Changing an antibody Fv against a Gcp-like domain-containing protein, step by step

The target is a Gcp-like domain-containing protein from Candidatus Levybacteria, and the binder is an antibody Fv made of a VH and a VL chain, each numbered sequentially from its first residue.

Target sequence: MVRLTIDTTDSAQVMVGLCIDEKEDKIVQDVERGNSQKVLLLIDTLLKQNRLHPTEIDEVEVNSGPGSFTGIKVGVSLANALGFALNVPVNGGISAKPKYE

Starting binder sequence: VH: EVQLQESGPSLVKPSQTLSLTCSVTGDLVSSAAWSWIRKFPGNKLEYMGYIRADGKTNYHPSLKSRISITRDTSKNQYYLQLNSVTTEDTATYYCASLTDIVWGAGTTVTVSS VL: DIVLTQSPATLSVTPGDSVSLSCRASQSVMLQLHWYQQKSHESPRLLIKYISQRDSGIPSRFSGSGSGTDFTLSINSVETEDFGMYFCQQALSKTITFGGGTKLEIK

The predicted pose of the binder on its target:
């Protein structure tokens, strides 16, 4: 079981995580402003560190908020795009819904 | 450095099972994902499937009823089995590391009576 | 399946010309787009990974660009050793697919 976790709700940092059965790994990076390309690069880095290919992701979890409006939009949109492409659940369902504050 | 070498028959008769072996050096078969890819005479490439580090497999839907990818971690090898072959299965078969994006040299298999 | 459409099918050039090869995906492949070169009687050689990252040992005349669904492999000043087939590959979906290829030939 491989679960990808994305949290972009904080305007000052981005977090991506992997849970591989009993093992967890994550990257937290300070950013002035996150965008989907930066988050994708972090996801790719984390997968490579764990010798995984993106097609091996079994589910996606994303922090849908509350938090930074722009950050939530980036993270939720990215997670939903990944879930669609990989045909895997996002937050246990078809897609995540943003929760703005 | 990861290296992969295909081995198996160069000629298989229609309706038989094609069996190929990939020998891996420079990495453990159990620690990465490994794939089989084939190139048809018209230069079309087909990604046949892969086996994950956890042993789970994923196959191209058109091959799902006939393909099996397995591994032997003690020999550091993984295998392709393609059942009920026809002349349309004539191709060059490659093993490849999905994780490191490294390919073997390929082995040409002809399916002919 | 994610369909990759490469164009043109054949491209005839003189050494020294600069060329661009197109790959279009039927849906977004994010960063998971790779380019391969295959010369006669050789296995495919990875040129560009993740849209724009040259693989180790690949000459700087090769570059990749694009995003989402539209991707380009560029060869600046083609050399005689560059002719052969070029394939794009998407590796995002669980059914990994290749484009149909572009044949680069010397005019």
């Amino acid at each position: 079981m491989v679960r990808l976790t994305i949290d972009t709700t904080d305007s000052a940092q981005v977090m991506v995580g992997l849970c591989i059965d009993e093992k967890e790994d994550k990257i937290v990076q300070d950013v002035e402003r996150g965008n989907s390309q930066k988050v994708l690069l972090l996801i790719d880095t984390l997968l490579k560190q764990n010798r995984l290919h993106p097609t091996e992701i079994d589910e996606v979890e994303v922090n849908s908020g509350p938090g930074s409006f722009t950050g939530i939009k980036v993270g939720v949109s990215l997670a939903n795009a990944l879930g669609f492409a990989l045909n895997v659940p996002v937050n246990g369902g078809i897609s995540a819904k943003p929760k703005y504050e | 450095e990861v290296q992969l070498q295909e081995s198996g028959p160069s000629l298989v008769k229609p309706s038989q099972t094609l069996s190929l072996t990939c020998s891996v050096t420079g990495d453990l078969v159990s620690s990465a994902a490994w794939s089989w890819i084939r190139k048809f005479p018209g230069n079309k490439l087909e990604y046949m499937g892969y086996i994950r580090a956890d042993g789970k497999t994923n196959y191209h839907p058109s091959l799902k009823s006939r393909i099996s990818i397995t591994r032997d971690t003690s020999k550091n090898q993984y295998y392709l089995q393609l059942n009920s072959v026809t002349t349309e299965d004539t191709a060059t078969y490659y093993c490849a590391s999905l994780t490191d994006i490294v390919w073997g040299a390929g082995t040409t298999v002809t399916v002919s009576s | 399946d994610i369909v990759l459409t490469q164009s043109p099918a054949t491209l005839s050039v003189t050494p020294g010309d600069s060329v661009s090869l197109s790959c279009r995906a039927s849906q977004s492949v994010m960063l998971q787009l790779h380019w391969y070169q295959q010369k006669s009687h050789e296995s495919p050689r990875l040129l560009i990974k993740y849209i724009s990252q040259r693989d180790s040992g690949i000459p700087s005349r090769f570059s990749g660009s694009g995003s989402g669904t539209d991707f380009t492999l560029s060869i600046n000043s083609v050399e005689t050793e560059d002719f052969g087939m070029y394939f794009c590959q998407q590796a995002l979906s669980k059914t990994i697919t290749f484009g149909g290829g572009t044949k680069l030939e010397i005019k």

The structures and the verdicts on binding described here all come from computation, and none has been measured.

Step 1 takes the starting design as the baseline and makes three changes: Thr99Val in CDR-H3 of VH, and Met30Phe and Leu31Phe in CDR-L1 of VL. Thr99 lies against the target's Arg51, Met30 against its Leu40 and Ala81, and Leu31 against Leu40. Together the changes are predicted to improve binding, and all three enter the baseline. Val99 now meets the target's Leu52 and His53, Phe30 adds Leu82, and Phe31 adds Leu41 and Asp44. The larger aromatic rings probably cover more of this greasy surface, though the step can't say which change matters most.

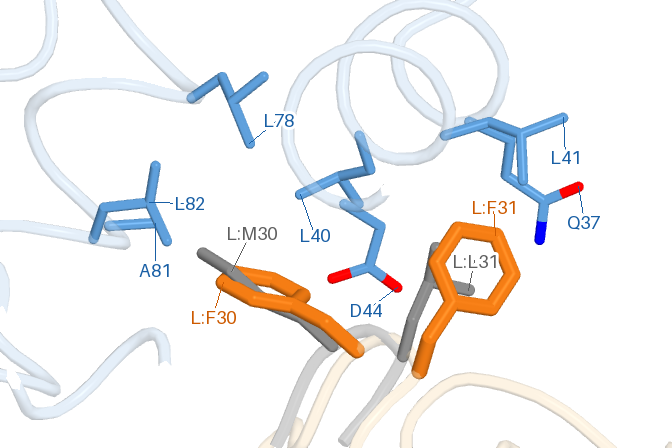
The VL changes Met30Phe and Leu31Phe, with old side chains in gray, new ones in orange and target residues, including Leu40, Ala81 and Leu82, in blue. Here and below, any dashes link polar atoms that lie close in one sampled model; some don't hold up in repeat predictions, and the text doesn't count them.

Step 2 combines Asp27Tyr in CDR-H1 of VH with Phe31Trp in CDR-L1 and Lys94Leu in CDR-L3 of VL. Asp27 forms a salt bridge with the target's Arg51, Phe31 covers Leu40, Leu41 and Asp44, and Lys94 rests on Thr55. Predicted affinity for the target, with the baseline as reference, decreases sharply, so the baseline stands. The model finds no settled placement for this variant, leaving no new contacts to read. Losing the negative charge opposite Arg51 may contribute, but the three changes are not separated.

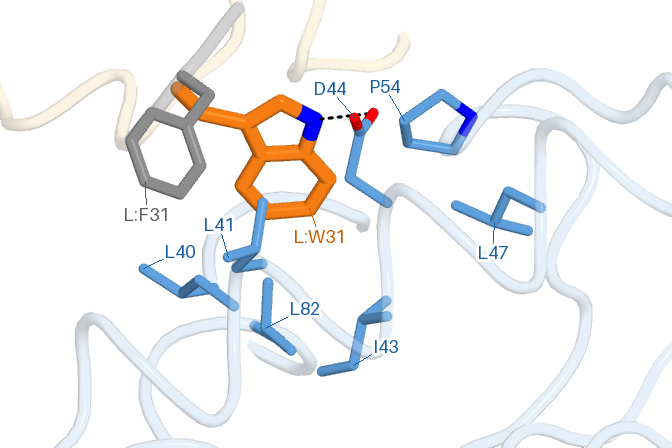
The VL change Phe31Trp beside the target's Leu40, Leu41, Asp44 and Pro54.

Step 3 is a single change in CDR-H2 of VH, Arg52Leu. Arg52 lies along the target's Glu56 and forms a salt bridge with Asp58. The Arg52Leu variant, modelled in complex with the target, is seemingly a much weaker binder, and it is set aside. Again no settled placement emerges. Leucine has no charge to offer two acidic residues, which is the likely reason.

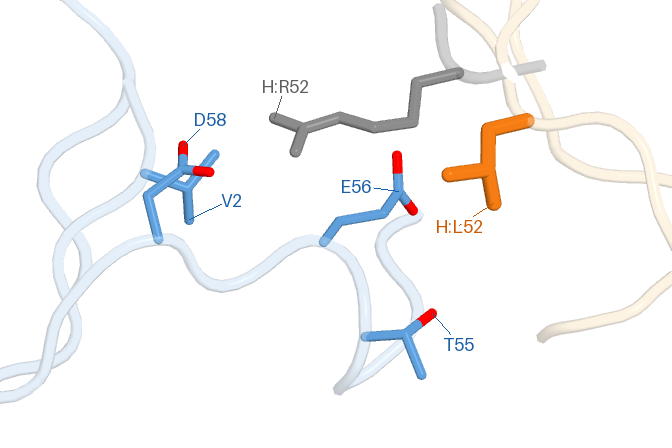
The VH change Arg52Leu beside the target's Thr55, Glu56 and Asp58.

Step 4 pairs Tyr50Thr in CDR-H2 of VH with Leu92Phe in CDR-L3 of VL. Tyr50 hydrogen-bonds to the target's Thr55, while Leu92 rests on Ala85 and Leu86. The double variant is predicted to show weaker binding than the baseline, which is left unchanged. Thr50 makes no lasting contact, and Phe92 sits on Ala81 and Ala85. The shorter threonine probably cannot replace what tyrosine does, but Phe92 may share the blame.

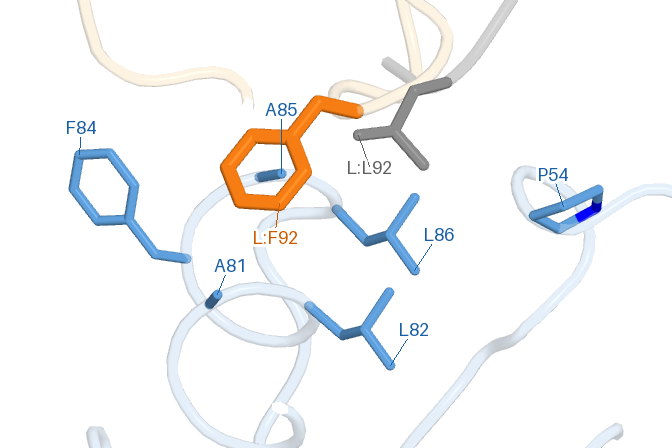
The VL change Leu92Phe beside the target's Ala81, Ala85 and Leu86.

Step 5 makes one change in CDR-H1 of VH, Ala33Lys. Ala33 only grazes the target's Glu56. The variant shows severely reduced predicted binding to the target, and Ala33 stays. No reliable contacts can be read for Lys33. A positive charge near Glu56 might look attractive, so the likelier problem is the bulk of the long side chain.

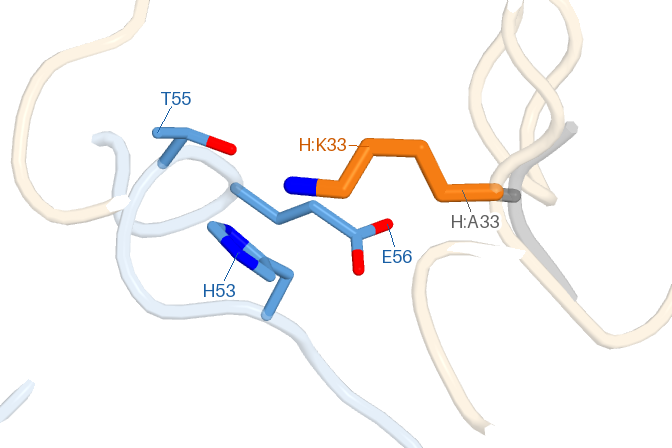
The VH change Ala33Lys, laid onto the earlier design's pose, near the target's His53, Thr55 and Glu56.

Step 6 stays in CDR-H1 of VH with Trp34Arg. Trp34 has no lasting contact with the target. The change is predicted to improve binding, and Arg34 joins the baseline. The only new feature is that Arg34 comes near the target's Arg51, a pairing of like charges that should not help. The contacts therefore leave the gain unexplained.

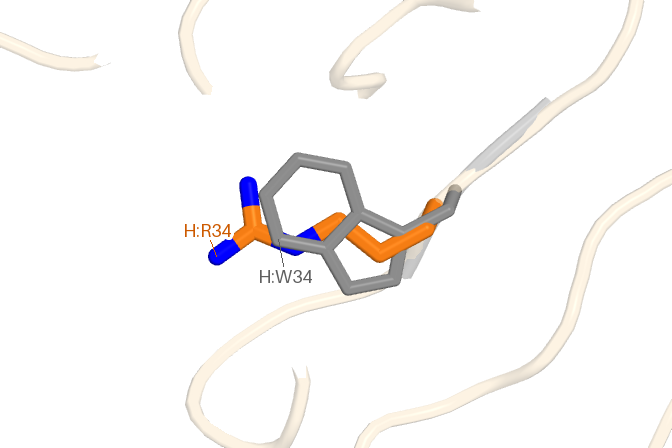
The VH change Trp34Arg, with no target residue close enough to be drawn.

Step 7 makes two VH changes, Ala33Ser in CDR-H1 and Tyr50Trp in CDR-H2. Ala33 brushes the target's Glu56, and Tyr50 hydrogen-bonds to both the side chain and the backbone of Thr55. Predicted affinity, measured against the baseline, decreases, and neither change is kept. Yet Ser33 gains a hydrogen bond to Glu56, and Trp50 keeps one to Thr55 while resting on Thr55 and Glu56. These contacts don't account for the loss, and the two changes are not told apart.

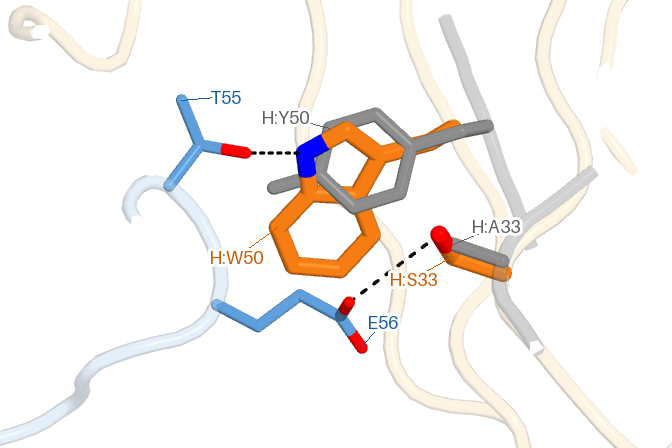
The VH changes Ala33Ser and Tyr50Trp beside the target's Thr55 and Glu56.

Step 8 tests Phe31Trp in CDR-L1 of VL by itself. In the current baseline Phe31 rests on the target's Leu40. The Phe31Trp variant, modelled in complex with the target, is seemingly no different as a binder, so Phe31 remains. Trp31 touches Leu40, Asp44 and Pro54 and hydrogen-bonds to Asp44. Both side chains are large and aromatic, which may be why they are interchangeable here.

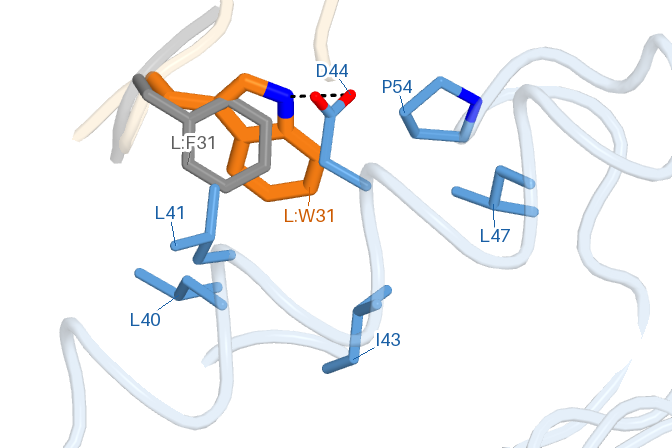
The VL change Phe31Trp beside the target's Leu40, Asp44 and Pro54.

Step 9 joins Asp100Val in CDR-H3 of VH to Phe31Leu in CDR-L1 of VL. Asp100 forms a salt bridge with the target's Arg51, and Phe31 rests on Leu40. This variant is predicted to bind far more weakly than the baseline, which carries on as before. The model doesn't settle on a placement. Leu31 was already present in the starting design, so losing the charge that answers Arg51 is the stronger suspect, though not a proven one.

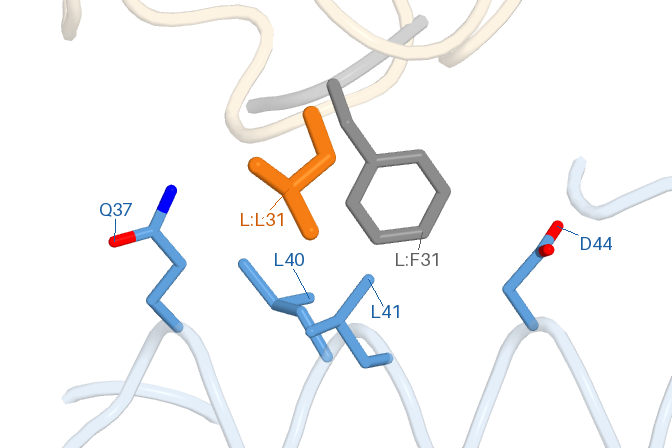
The VL change Phe31Leu beside the target's Gln37, Leu40, Leu41 and Asp44.

Step 10 changes one CDR-H2 residue of VH, Ala53Lys. Ala53 just reaches the target's Glu56. The variant shows improved predicted binding to the target, and Lys53 is carried forward. Its side chain hydrogen-bonds to the backbone of Asn50 and lies on Leu52, while its own backbone hydrogen-bonds to Glu56. The longer, polar side chain probably reaches partners that alanine cannot.

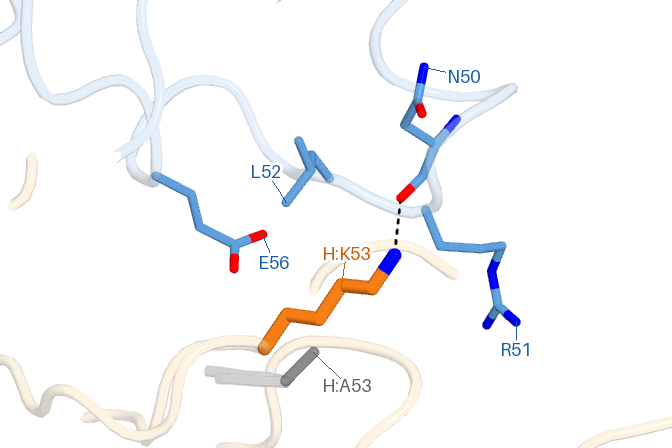
The VH change Ala53Lys beside the target's Asn50, Leu52 and Glu56.

Step 11 is Ser52Thr in CDR-L2 of VL. Ser52 has no lasting contact with the target. The change is predicted to have no real effect on binding, and Ser52 stays. Thr52 makes no lasting contact either, which fits a small change away from the interface.

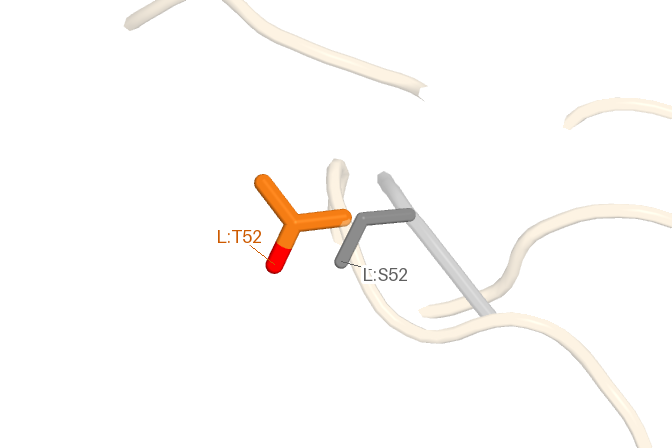
The VL change Ser52Thr, with no target residue close enough to be drawn.

Step 12 is Lys94Arg in CDR-L3 of VL. Lys94 rests on the target's Thr55. Predicted affinity, with the baseline as reference, is maintained, and Lys94 is retained. Arg94 still rests on Thr55, and adds hydrogen bonds to the backbone of Thr55 and Ile57 and a salt bridge with Asp58. Why these extras bring no gain is not clear from the contacts.

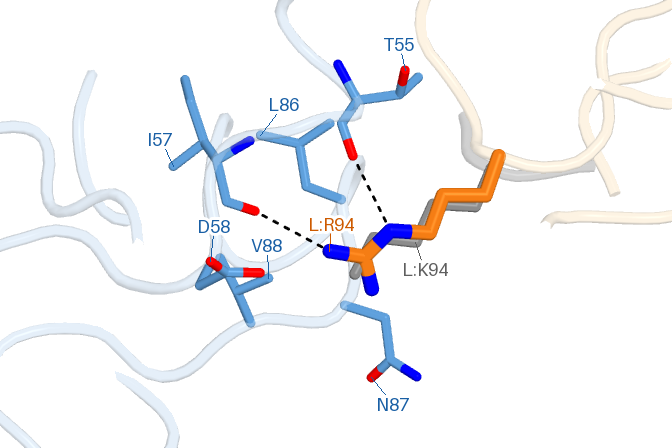
The VL change Lys94Arg beside the target's Thr55, Ile57 and Asp58.

Step 13 is Leu92Tyr, also in CDR-L3 of VL. Leu92 rests on the target's Ala85. The Leu92Tyr variant, modelled in complex with the target, is seemingly a weaker binder, so Leu92 stays. Tyr92 still touches Ala85 and hydrogen-bonds to the backbone of Ala81, but Phe31 of VL loses its contact with Leu41. The bulkier ring may disturb its surroundings.

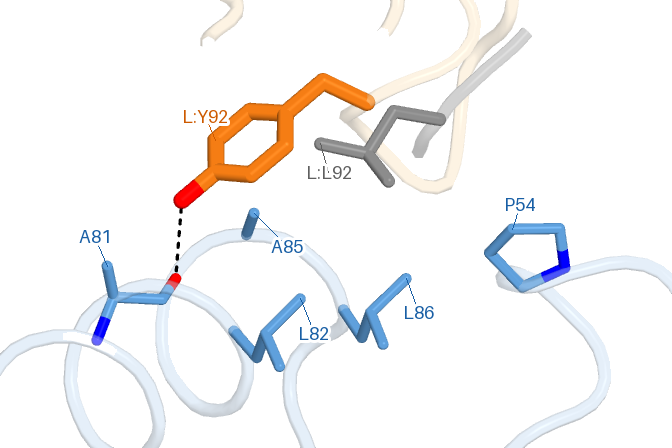
The VL change Leu92Tyr beside the target's Ala81, Ala85 and Leu86.

Step 14 is Gln32Ser in CDR-L1 of VL. Gln32 hydrogen-bonds to the target's His53 and rests on Pro54. The variant is expected to bind less well than the baseline, where Gln32 remains. Ser32 makes no lasting contact, probably because its side chain is too short.

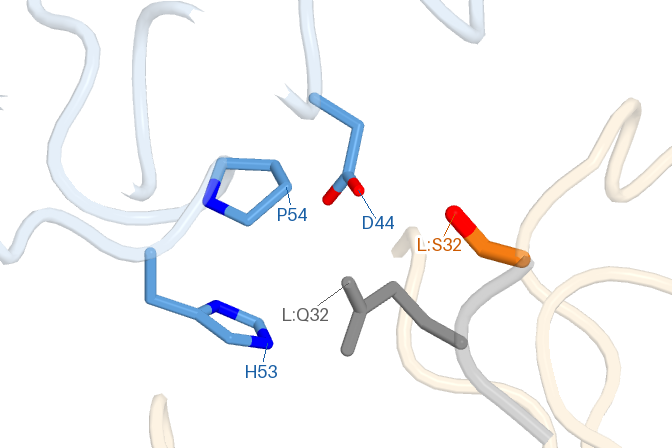
The VL change Gln32Ser near the target's Asp44, His53 and Pro54.

Step 15 makes three VL changes: Phe30Met in CDR-L1, Tyr50Leu in CDR-L2 and Ala91Asn in CDR-L3. Phe30 covers the target's Leu40, Leu78, Ala81 and Leu82, Tyr50 rests on Lys48, and the backbone of Ala91 hydrogen-bonds to His53. The triple variant shows greatly reduced predicted binding to the target, and none of it is kept. Met30 touches the same four residues as Phe30, Leu50 shifts to Asp44, and Asn91 touches and hydrogen-bonds to His53. So large a loss is not explained by these contacts.

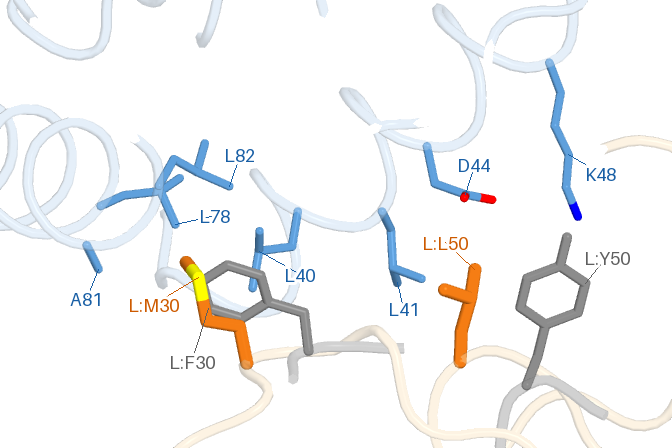
The VL changes Phe30Met and Tyr50Leu beside the target's Leu40, Asp44, Lys48, Ala81 and Leu82.

Step 16 places a charge at the same CDR-L1 position of VL with Phe30Asp. Phe30 covers the target's Leu40, Leu78, Ala81 and Leu82. The change is predicted to weaken binding, and Phe30 stays. Asp30 has no lasting contact. Elsewhere in VL, Phe31, Tyr50 and Lys94 each lose a contact, though Phe31 picks up Leu78. A small, charged side chain is probably a poor match for a greasy patch.

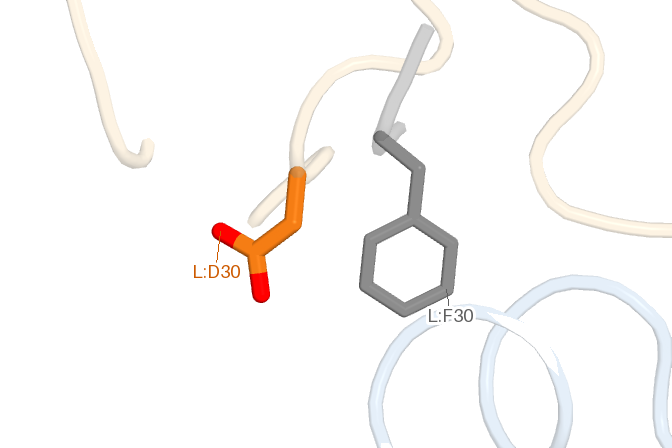
The VL change Phe30Asp, with the old binder laid onto the new pose and no target residue close enough to be drawn.

Step 17 returns to CDR-H2 of VH with Arg52Lys. Arg52 lies on the target's Glu56, hydrogen-bonds to its backbone and forms a salt bridge with Asp58. Predicted affinity, judged against the baseline, decreases, and Arg52 is retained. Lys52 still rests on Glu56 but loses the hydrogen bond and the salt bridge. Positive charge alone, it seems, is not enough here.

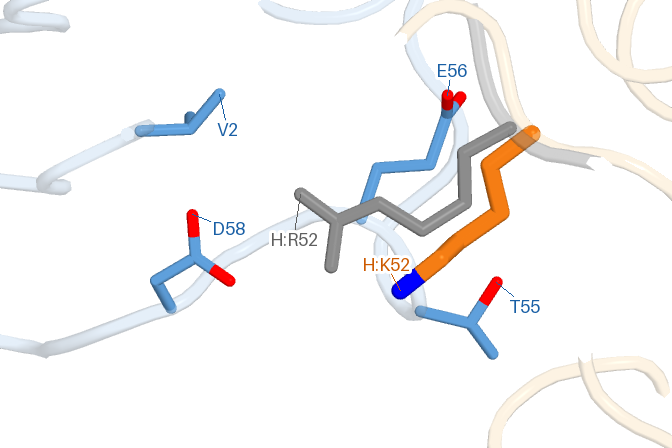
The VH change Arg52Lys beside the target's Thr55, Glu56 and Asp58.

Step 18 pairs Leu98Met in CDR-H3 of VH with Leu92Ile in CDR-L3 of VL. Leu98 rests on the target's His53, and Leu92 on Ala85. The double variant, modelled in complex with the target, is seemingly a stronger binder, and both changes join the baseline. Met98 still rests on His53, while Ile92 only skims Pro54, Thr55, Ala85 and Leu86. The contacts don't explain the gain or show which change brings it.

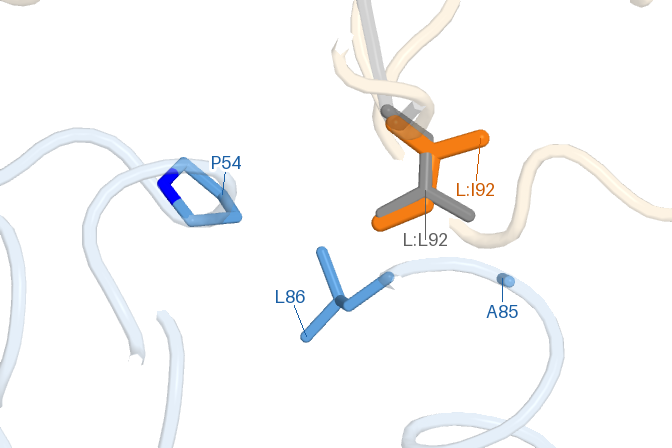
The VL change Leu92Ile beside the target's Pro54, Ala85 and Leu86.

The design after step 18 is the overall best, predicted to bind far better than the start. It carries Trp34Arg, Ala53Lys, Leu98Met and Thr99Val in VH, and Met30Phe, Leu31Phe and Leu92Ile in VL.

Final binder sequence: VH: EVQLQESGPSLVKPSQTLSLTCSVTGDLVSSAARSWIRKFPGNKLEYMGYIRKDGKTNYHPSLKSRISITRDTSKNQYYLQLNSVTTEDTATYYCASMVDIVWGAGTTVTVSS VL: DIVLTQSPATLSVTPGDSVSLSCRASQSVFFQLHWYQQKSHESPRLLIKYISQRDSGIPSRFSGSGSGTDFTLSINSVETEDFGMYFCQQAISKTITFGGGTKLEIK

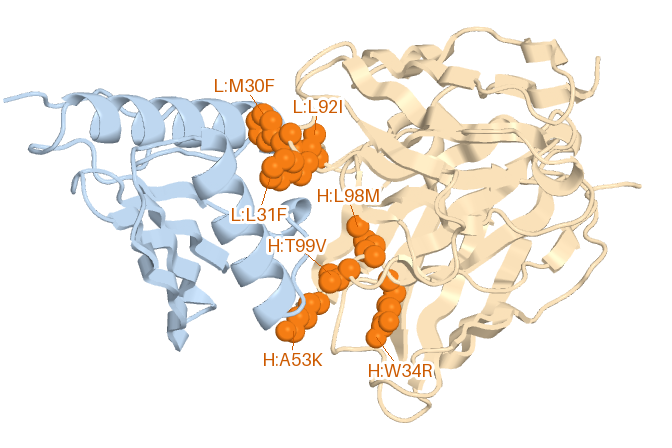
The whole final complex, with the target in pale blue, the binder in pale orange and the side chains that differ from the start as orange spheres.

What does this target want from a binder? On the VH side, the predictions favor charges that answer its own. Asp27 and Asp100 face the target's Arg51, and the variants that remove either one are predicted to fare far worse, though always alongside other changes. Arg52 faces Glu56 and Asp58, and neither leucine nor lysine replaces it. Lysine suits position 53, but not position 33, where a small residue looks safer. Tyr50 is best kept, with some doubt, since both of its replacements were tested in company. Arg34 is favored for reasons the contacts don't reveal.

On the VL side, the predictions favor a large aromatic residue at position 31, where phenylalanine and tryptophan do equally well, and phenylalanine rather than aspartate at position 30, against Leu40, Ala81 and Leu82. Gln32 should keep its reach toward His53 and Pro54. Position 92 seems to prefer an aliphatic side chain: tyrosine is worse alone, phenylalanine is worse in a pair, and isoleucine appears in a better pair. Positions 52 and 94 tolerate the similar residues threonine and arginine, without gain. Above all, the predictions favor keeping the charges opposite Arg51 and Asp58, and keeping charge out of the greasy patch around Leu40.